User: The target is a TerB family tellurite resistance protein from Cryomorphaceae. Its site is a mostly helical surface with a short loop, mixing charged and nonpolar side chains.

Target: MEATLSKDTVALIDKLKSLVEKKGIVKDDVVKLLTELRPHFIEQKEPLITRVTRLTAEYIDDKGTFDINLLAEEDEEGNIDQDIDMNSEDSFNDVKENFLYLLDLFAHPENSVNKEELQRIKAIYLDRDMF

Starting 91-residue minibinder: MSLKEKKEELKKIREKALELGGEEIESDEKEAWLKFPKSGIEIPIELEEIEKAEKKGKYPVILYFLPGSNSAKVIEDKTYEEQLEIIKKSQ

Predicted complex (target, then binder):
Amino acid sequence: MEATLSKDTVALIDKLKSLVEKKGIVKDDVVKLLTELRPHFIEQKEPLITRVTRLTAEYIDDKGTFDINLLAEEDEEGNIDQDIDMNSEDSFNDVKENFLYLLDLFAHPENSVNKEELQRIKAIYLDRDMF
Amino acid sequence: MSLKEKKEELKKIREKALELGGEEIESDEKEAWLKFPKSGIEIPIELEEIEKAEKKGKYPVILYFLPGSNSAKVIEDKTYEEQLEIIKKSQ
Repeated sequence: MEATLSKDTVALIDKLKSLVEKKGIVKDDVVKLLTELRPHFIEQKEPLITRVTRLTAEYIDDKGTFDINLLAEEDEEGNIDQDIDMNSEDSFNDVKENFLYLLDLFAHPENSVNKEELQRIKAIYLDRDMF
Repeated sequence: MSLKEKKEELKKIREKALELGGEEIESDEKEAWLKFPKSGIEIPIELEEIEKAEKKGKYPVILYFLPGSNSAKVIEDKTYEEQLEIIKKSQ
């Protein structure tokens, strides 16, 4: 794959990772960095990531956090609960882990499995009527 | 421009592109990514660019990609309709 992210794009992703690692999801700071990041994906011809970045920023701006469990597994009945239990002691770390997972997908657009995951995440946003 | 007016302008651009043989890749009421299959040209459009063009008294600057290229090209001082007509002639 010839399409790798520019150094500026990688630097913004790393800045966002560092912010979230240190402070979790600080709504206004995270939304600002996602908004700054999005034009870089446009310039690098990444339509899916461009749209998912906007949807992510809108979700966090509306909800104040990222309470989506992207890493959820099927239970014994075949159900998947894609909500993070925000009343749990683990919620802060769970939010952090899931958002960092999303940023890892953004960082590697050349990986077709990551593109499939981004399609799934887009579908989660659209099903939640977050527009 | 109001949000409603920007969304309506985007809708007109999307409709015109479809009439010219374009396809939508990642599009909704707030953004579009248009692809013209015969030429291979791709055009991302967002509401912010529509508002910027109005405020400057100039038409929007379109960022677009030529076939086989990851390098964006900018066309200034033309309306989206004029830019789509250029693309139509290249189809």

How do they meet?

Advisor: The binder lays its strands against the target's Ile42, Lys45 and Pro47, with acidic residues facing Arg38, Arg51 and Arg54. Every structure and binding outcome here is computed rather than measured. Each candidate is compared with the working design, the best so far.

User: The binder's Glu31, on strand 2, forms salt bridges with target Arg38 and Arg54 and rests against Arg51 and Arg54. Is binding lost with Glu31Arg?

Advisor: Yes, predicted binding declines sharply. No reliable pose emerges, but a positive charge among three target arginines probably turns attraction into repulsion.

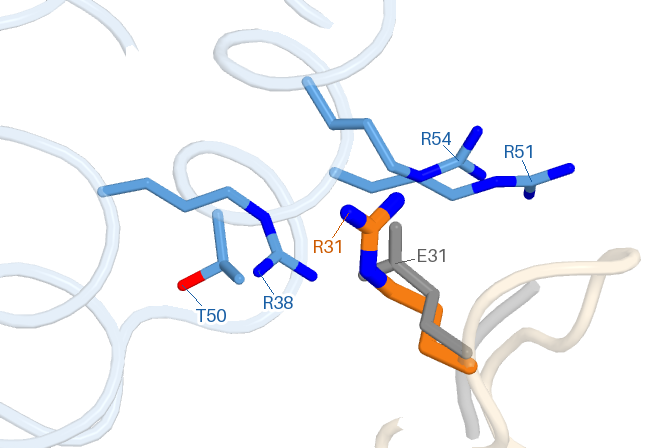
Glu31Arg overlaid on the earlier pose, with the old side chain gray, the new one orange and target Arg38, Arg51 and Arg54 blue. Only one of the repeated predictions is pictured each time, with dashes for its possible hydrogen bonds; the text follows the consensus of the predictions, so the two can differ.

User: Binder Trp33, on strand 2, touches target Ile42, Lys45 and Pro47. Claim: the Trp33Tyr candidate binds better than the working design. Agree or disagree?

Advisor: Disagree; it is predicted to bind far worse. Its placement is uncertain. Tyrosine's smaller ring may cover this patch too poorly.

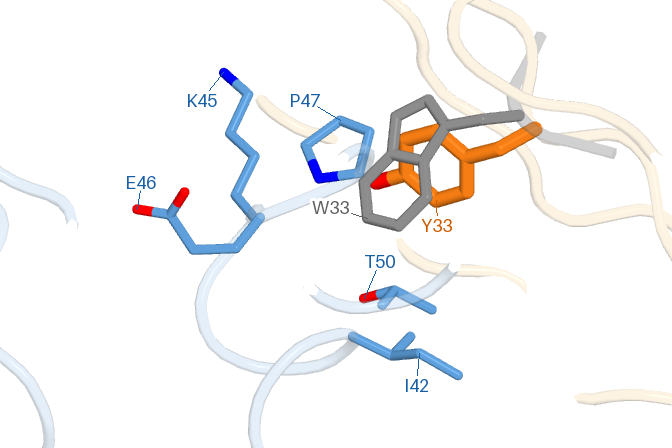
Trp33Tyr overlaid on the earlier pose, near target Ile42, Lys45 and Pro47.

User: Binder Asp28, on strand 1, lies against target Arg51 and pairs with both Arg51 and Arg54. Say whether Asp28Pro raises binding.

Advisor: It doesn't; it greatly lowers predicted binding, leaving no dependable pose. Proline removes the charge and may also distort the strand.

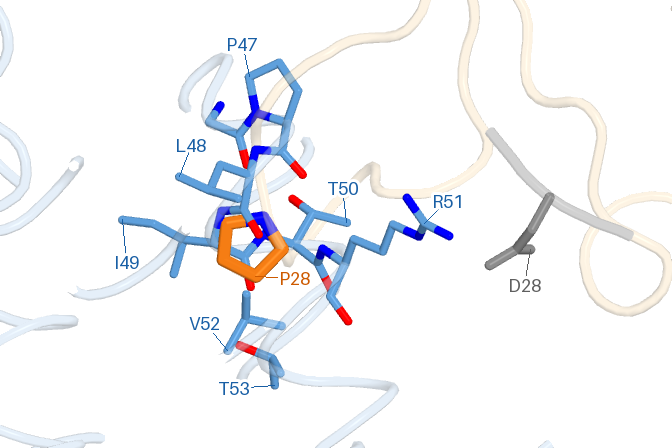
Asp28Pro overlaid on the earlier pose, near target Pro47, Thr50 and Arg51.

User: Asp28Tyr and Trp33Val come together with Phe65Trp, on strand 4, where phenylalanine touches target Glu43 and Lys45. Would this candidate be preferred over the working design?

Advisor: No, the working design is predicted to bind far better. The candidate cannot be placed reliably. Losing both the acid and the broad ring at position 33 could explain this, though no single substitution can be blamed.

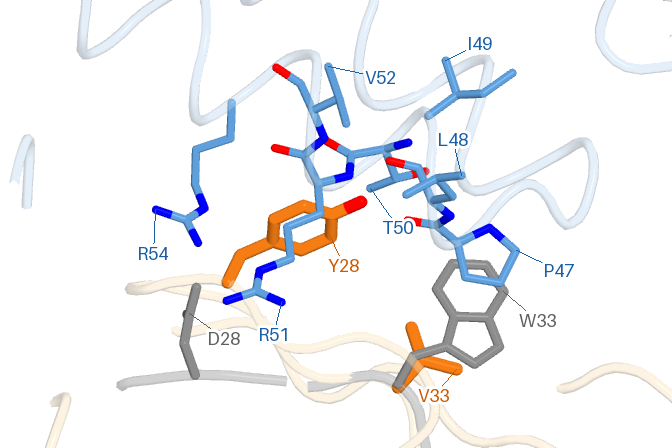
Trp33Val and Asp28Tyr overlaid on the earlier pose, near target Pro47, Arg51 and Arg54.

User: Binder Glu26, on strand 1, lies along target Pro47, Leu48 and Arg51, forming salt bridges with Arg51 and Lys122. Characterise the binding outcome of Glu26Asp.

Advisor: Severely impaired binding, as modelled. Both salt bridges survive, but the contacts with Pro47 and Leu48 disappear. Glutamate's extra methylene seems to supply packing that charge alone cannot replace.

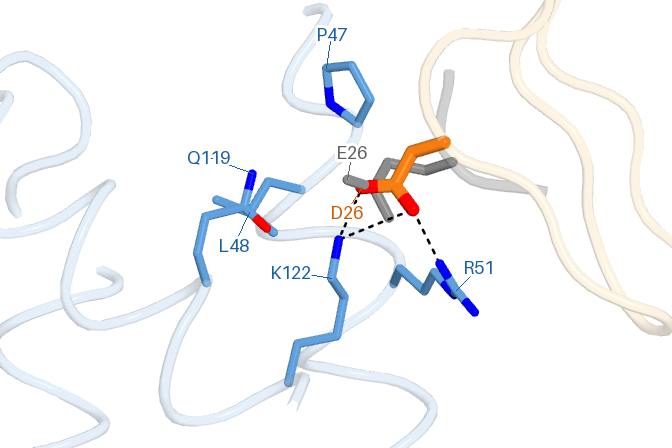
Glu26Asp with target Pro47, Leu48, Arg51 and Lys122.

User: Binder Ala72, on strand 5, makes no consistent contact with the target. Is the Ala72Leu candidate predicted to bind more strongly?

Advisor: Yes, it appears to bind more strongly, and Leu72 joins the working design. Leucine makes no consistent contact either. Elsewhere, binder Asn70 now touches target Lys45, while binder Phe65 leaves target Glu43. These shifts don't clearly explain the gain; better packing within the binder is one possibility.

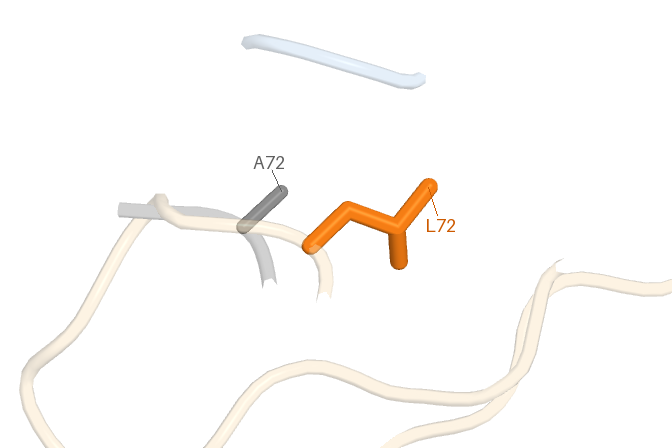
Ala72Leu, with no target residue near enough to draw.

User: Back at binder Glu31, the partner of target Arg38 and Arg54, is binding lost with Glu31His?

Advisor: Yes, computed binding falls steeply. Histidine makes a hydrogen bond to Arg38, but both salt bridges go. A mostly neutral ring is probably a poor match for this positive cluster.

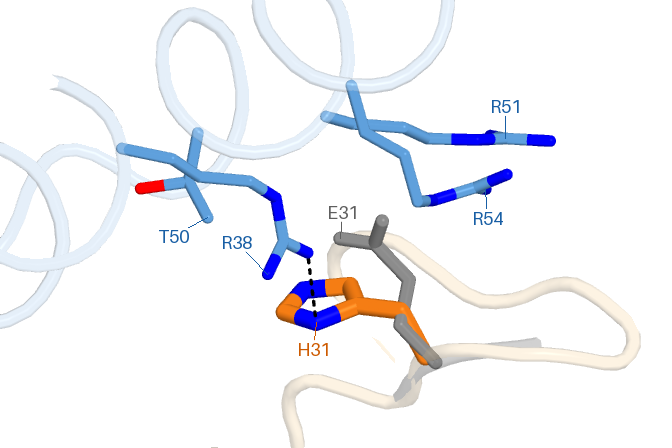
Glu31His with target Arg38, Arg51 and Arg54.

User: Next come Glu46Asp, Glu49Met and Phe65Tyr. Binder Glu46, on strand 3, pairs with target Arg38 and touches Ile42. Binder Glu49, in helix 2, has no lasting contact, and Phe65 meets target Lys45. Claim: this candidate binds better than the working design. Agree or disagree?

Advisor: Agree, it is predicted to bind better, and all three substitutions carry forward. Asp46 keeps the Arg38 bridge but leaves Ile42, which Met49 now touches. Tyr65 stays against Lys45 and hydrogen bonds to the target backbone at Ile42, Glu43 and Lys45, while binder Asn70 loses its Lys45 contact. The new hydroxyl plausibly helps, but its effect cannot be separated from the others.

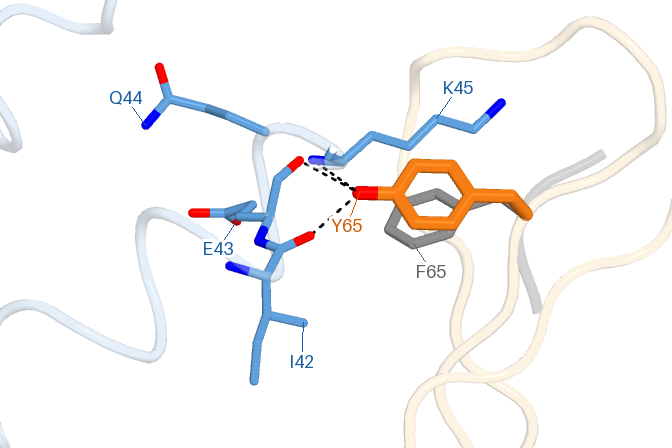
Phe65Tyr with target Ile42, Glu43, Gln44 and Lys45.

User: Binder Asp28 still bridges target Arg51 and Arg54. Say whether Asp28Trp raises binding.

Advisor: It doesn't; predicted binding drops heavily, and the pose is unresolved. A bulky neutral ring cannot form those salt bridges and may crowd the target helix.

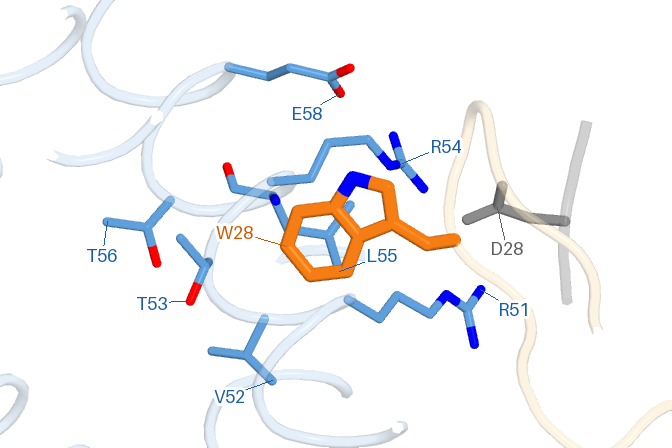
Asp28Trp overlaid on the earlier pose, near target Arg51, Arg54 and Leu55.

User: Glu31Leu replaces the acid between target Arg38 and Arg54. Would this candidate be preferred for engaging the target?

Advisor: No, the working design is expected to bind better. Leucine only grazes target Arg38, Thr50, Arg51 and Arg54, apparently adding too little packing to repay the lost salt bridges.

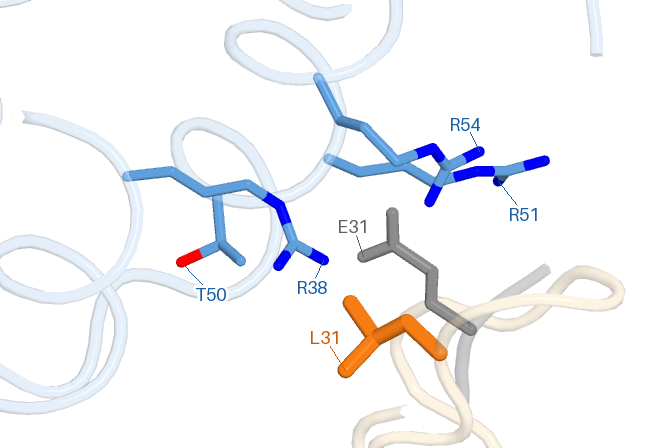
Glu31Leu with target Arg38, Thr50, Arg51 and Arg54.

User: Binder Glu26 contacts target Pro47, Leu48, Arg51 and Lys122; Asp28 pairs with target Arg51 and Arg54; Met49 touches target Ile42. Characterise the outcome of Glu26Met, Asp28Glu and Met49Leu together.

Advisor: Greatly impaired binding is predicted, without a trustworthy pose. Removing one acid and lengthening another may disrupt the pairing around Arg51, but each substitution's share is unknown.

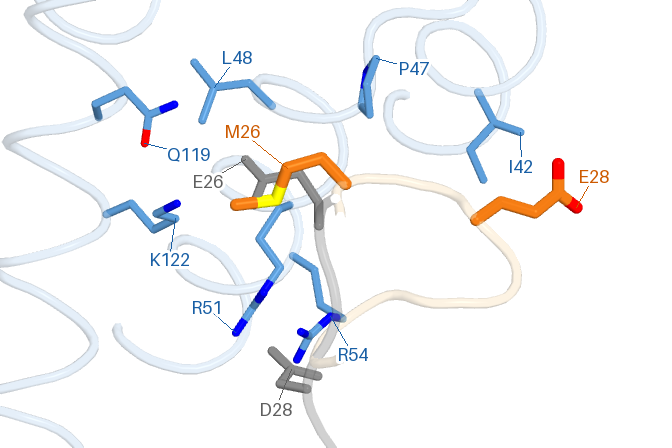
Glu26Met and Asp28Glu with target Pro47, Leu48, Arg51, Arg54 and Lys122.

User: Binder Asp46 forms a salt bridge with target Arg38. Is the Asp46Lys candidate predicted to bind more strongly?

Advisor: No, it appears to bind far more weakly, and no convincing arrangement is found. Lysine probably repels the arginine that either aspartate or glutamate can pair with.

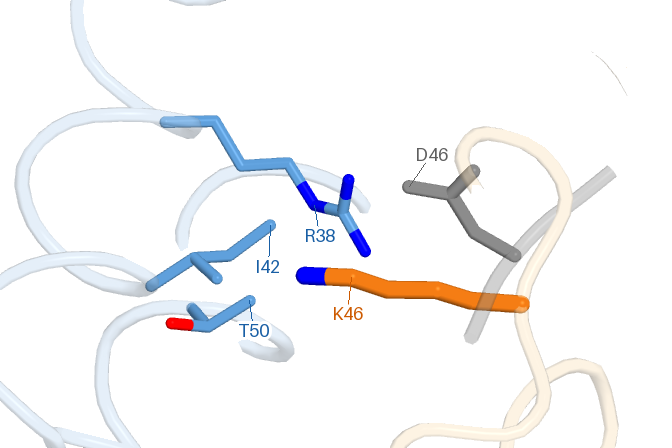
Asp46Lys overlaid on the earlier pose, near target Arg38, Ile42 and Thr50.

User: Binder Pro44, on strand 3, sits against target Ile42. Is binding lost with Pro44Phe?

Advisor: No, predicted binding improves, and Phe44 enters the working design. The ring reaches target Thr50 as well as Ile42. Binder Trp33 also gains contact with Thr50, and binder Glu42 settles against target Lys45. Meanwhile, binder Glu31 stops packing against target Arg54 but keeps the salt bridge, and Tyr65 loses its bonds to the target backbone at Glu43 and Lys45. Fuller coverage of Ile42 and Thr50 likely outweighs those losses.

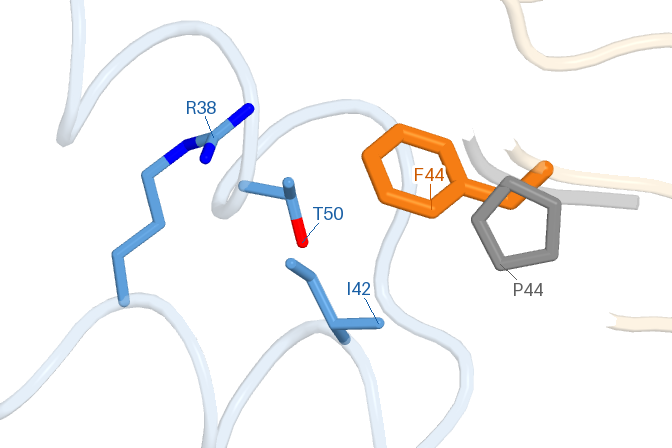
Pro44Phe with target Arg38, Ile42 and Thr50.

User: Binder Glu31 now touches target Arg51 and bridges Arg38 and Arg54. Claim: the Glu31Gly candidate is a better binder than the working design. Agree or disagree?

Advisor: Disagree; its modelled binding is worse. Glycine holds no stable contact, and binder Phe44 loses target Thr50. Glutamate may therefore support nearby packing besides supplying charge.

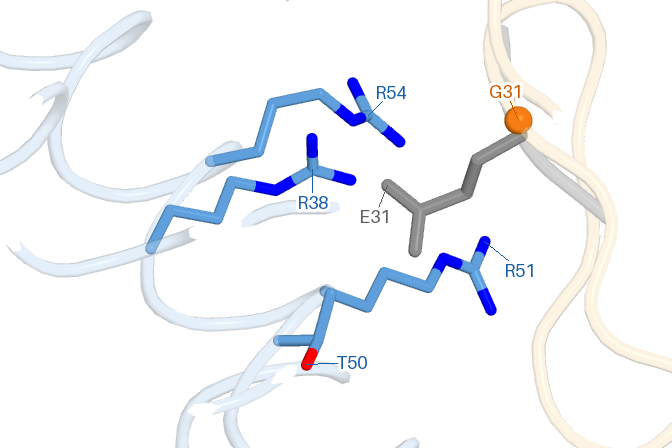
Glu31Gly with target Arg38, Thr50, Arg51 and Arg54.

User: Asp28Glu lengthens the acid that pairs with target Arg51 and Arg54. Say whether it raises binding.

Advisor: It doesn't; it lowers predicted binding. Glutamate still touches Arg51 but forms a salt bridge only with Arg54. The shorter aspartate seems to place its charge where both arginines can share it.

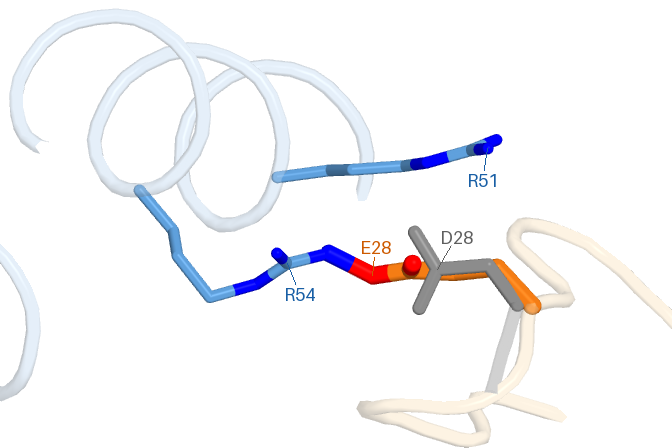
Asp28Glu with target Arg51 and Arg54.

User: Binder Lys30, in a loop, pairs with target Glu58 and rests against the similarly positive Arg54. Would the Lys30Asp candidate be preferred over the working design?

Advisor: No; the two are predicted to bind about equally, so Lys30 stays. Aspartate touches and pairs with Arg54 but sits near the negative Glu58. Each version has one attraction and one repulsion, which probably evens out.

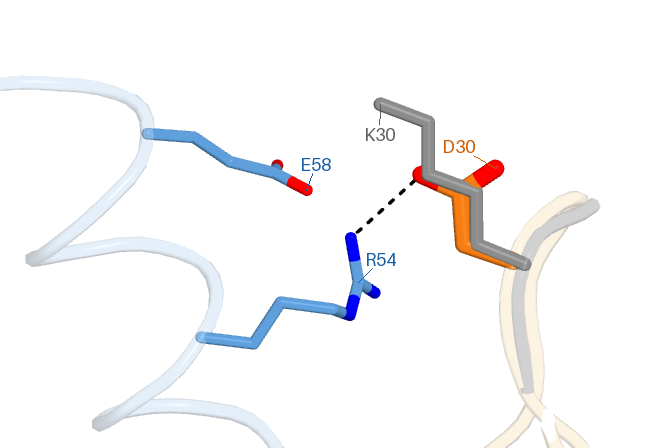
Lys30Asp with target Arg54 and Glu58.

User: Asp28Asn puts an amide in place of the acid bridging target Arg51 and Arg54. Characterise the binding outcome.

Advisor: Strongly impaired binding, by prediction. Asparagine loses both arginine contacts and instead hydrogen bonds to the backbone of target Phe131. Since its size nearly matches aspartate's, the missing charge is the likely cause.

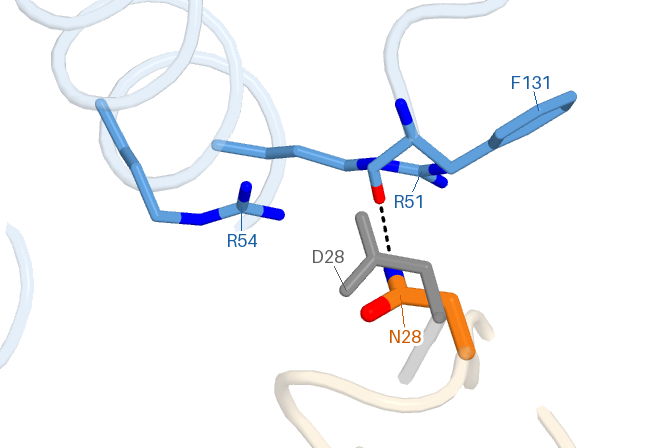
Asp28Asn with target Arg51, Arg54 and Phe131.

User: Which design comes out best overall?

Advisor: The one carrying Pro44Phe, Glu46Asp, Glu49Met, Phe65Tyr and Ala72Leu. It is predicted to bind far better than the starting design, with a confidently modelled interface.

Final design: MSLKEKKEELKKIREKALELGGEEIESDEKEAWLKFPKSGIEIFIDLEMIEKAEKKGKYPVILYYLPGSNSLKVIEDKTYEEQLEIIKKSQ

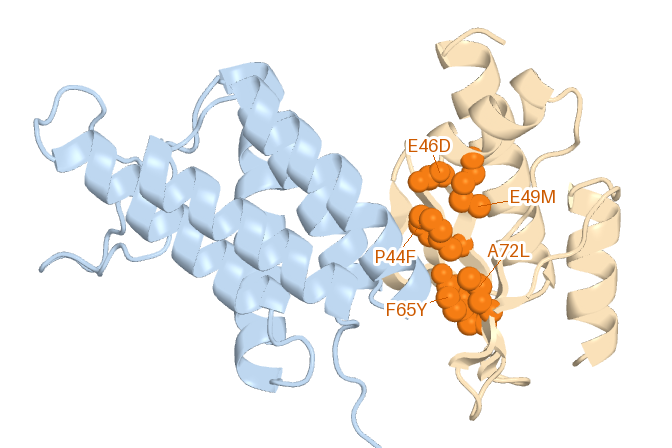
The final complex, with the target pale blue, the binder pale orange and side chains that differ from the start as orange spheres.

User: What does this target want from a binder?

Advisor: The predictions favor well-placed acids facing its positive residues. Binder Glu26 pairs with target Arg51 and Lys122, Asp28 with target Arg51 and Arg54, Glu31 with target Arg38 and Arg54, and Asp46 with target Arg38. Length matters too, with glutamate preferred at 26 and aspartate at 28.

They also favor aromatic cover over the target's Ile42, Lys45, Pro47 and Thr50, supplied by binder Trp33 and Phe44. Binder Tyr65 adds a hydrogen bond to the target backbone, though it is favored only as part of a group with Asp46 and Met49. Leucine at binder position 72 appears to help indirectly, and position 30 accepts lysine or aspartate.

On the binder, the predictions argue against positive charges at 31 or 46, neutral replacements at 28 or 31, and a smaller side chain at 33.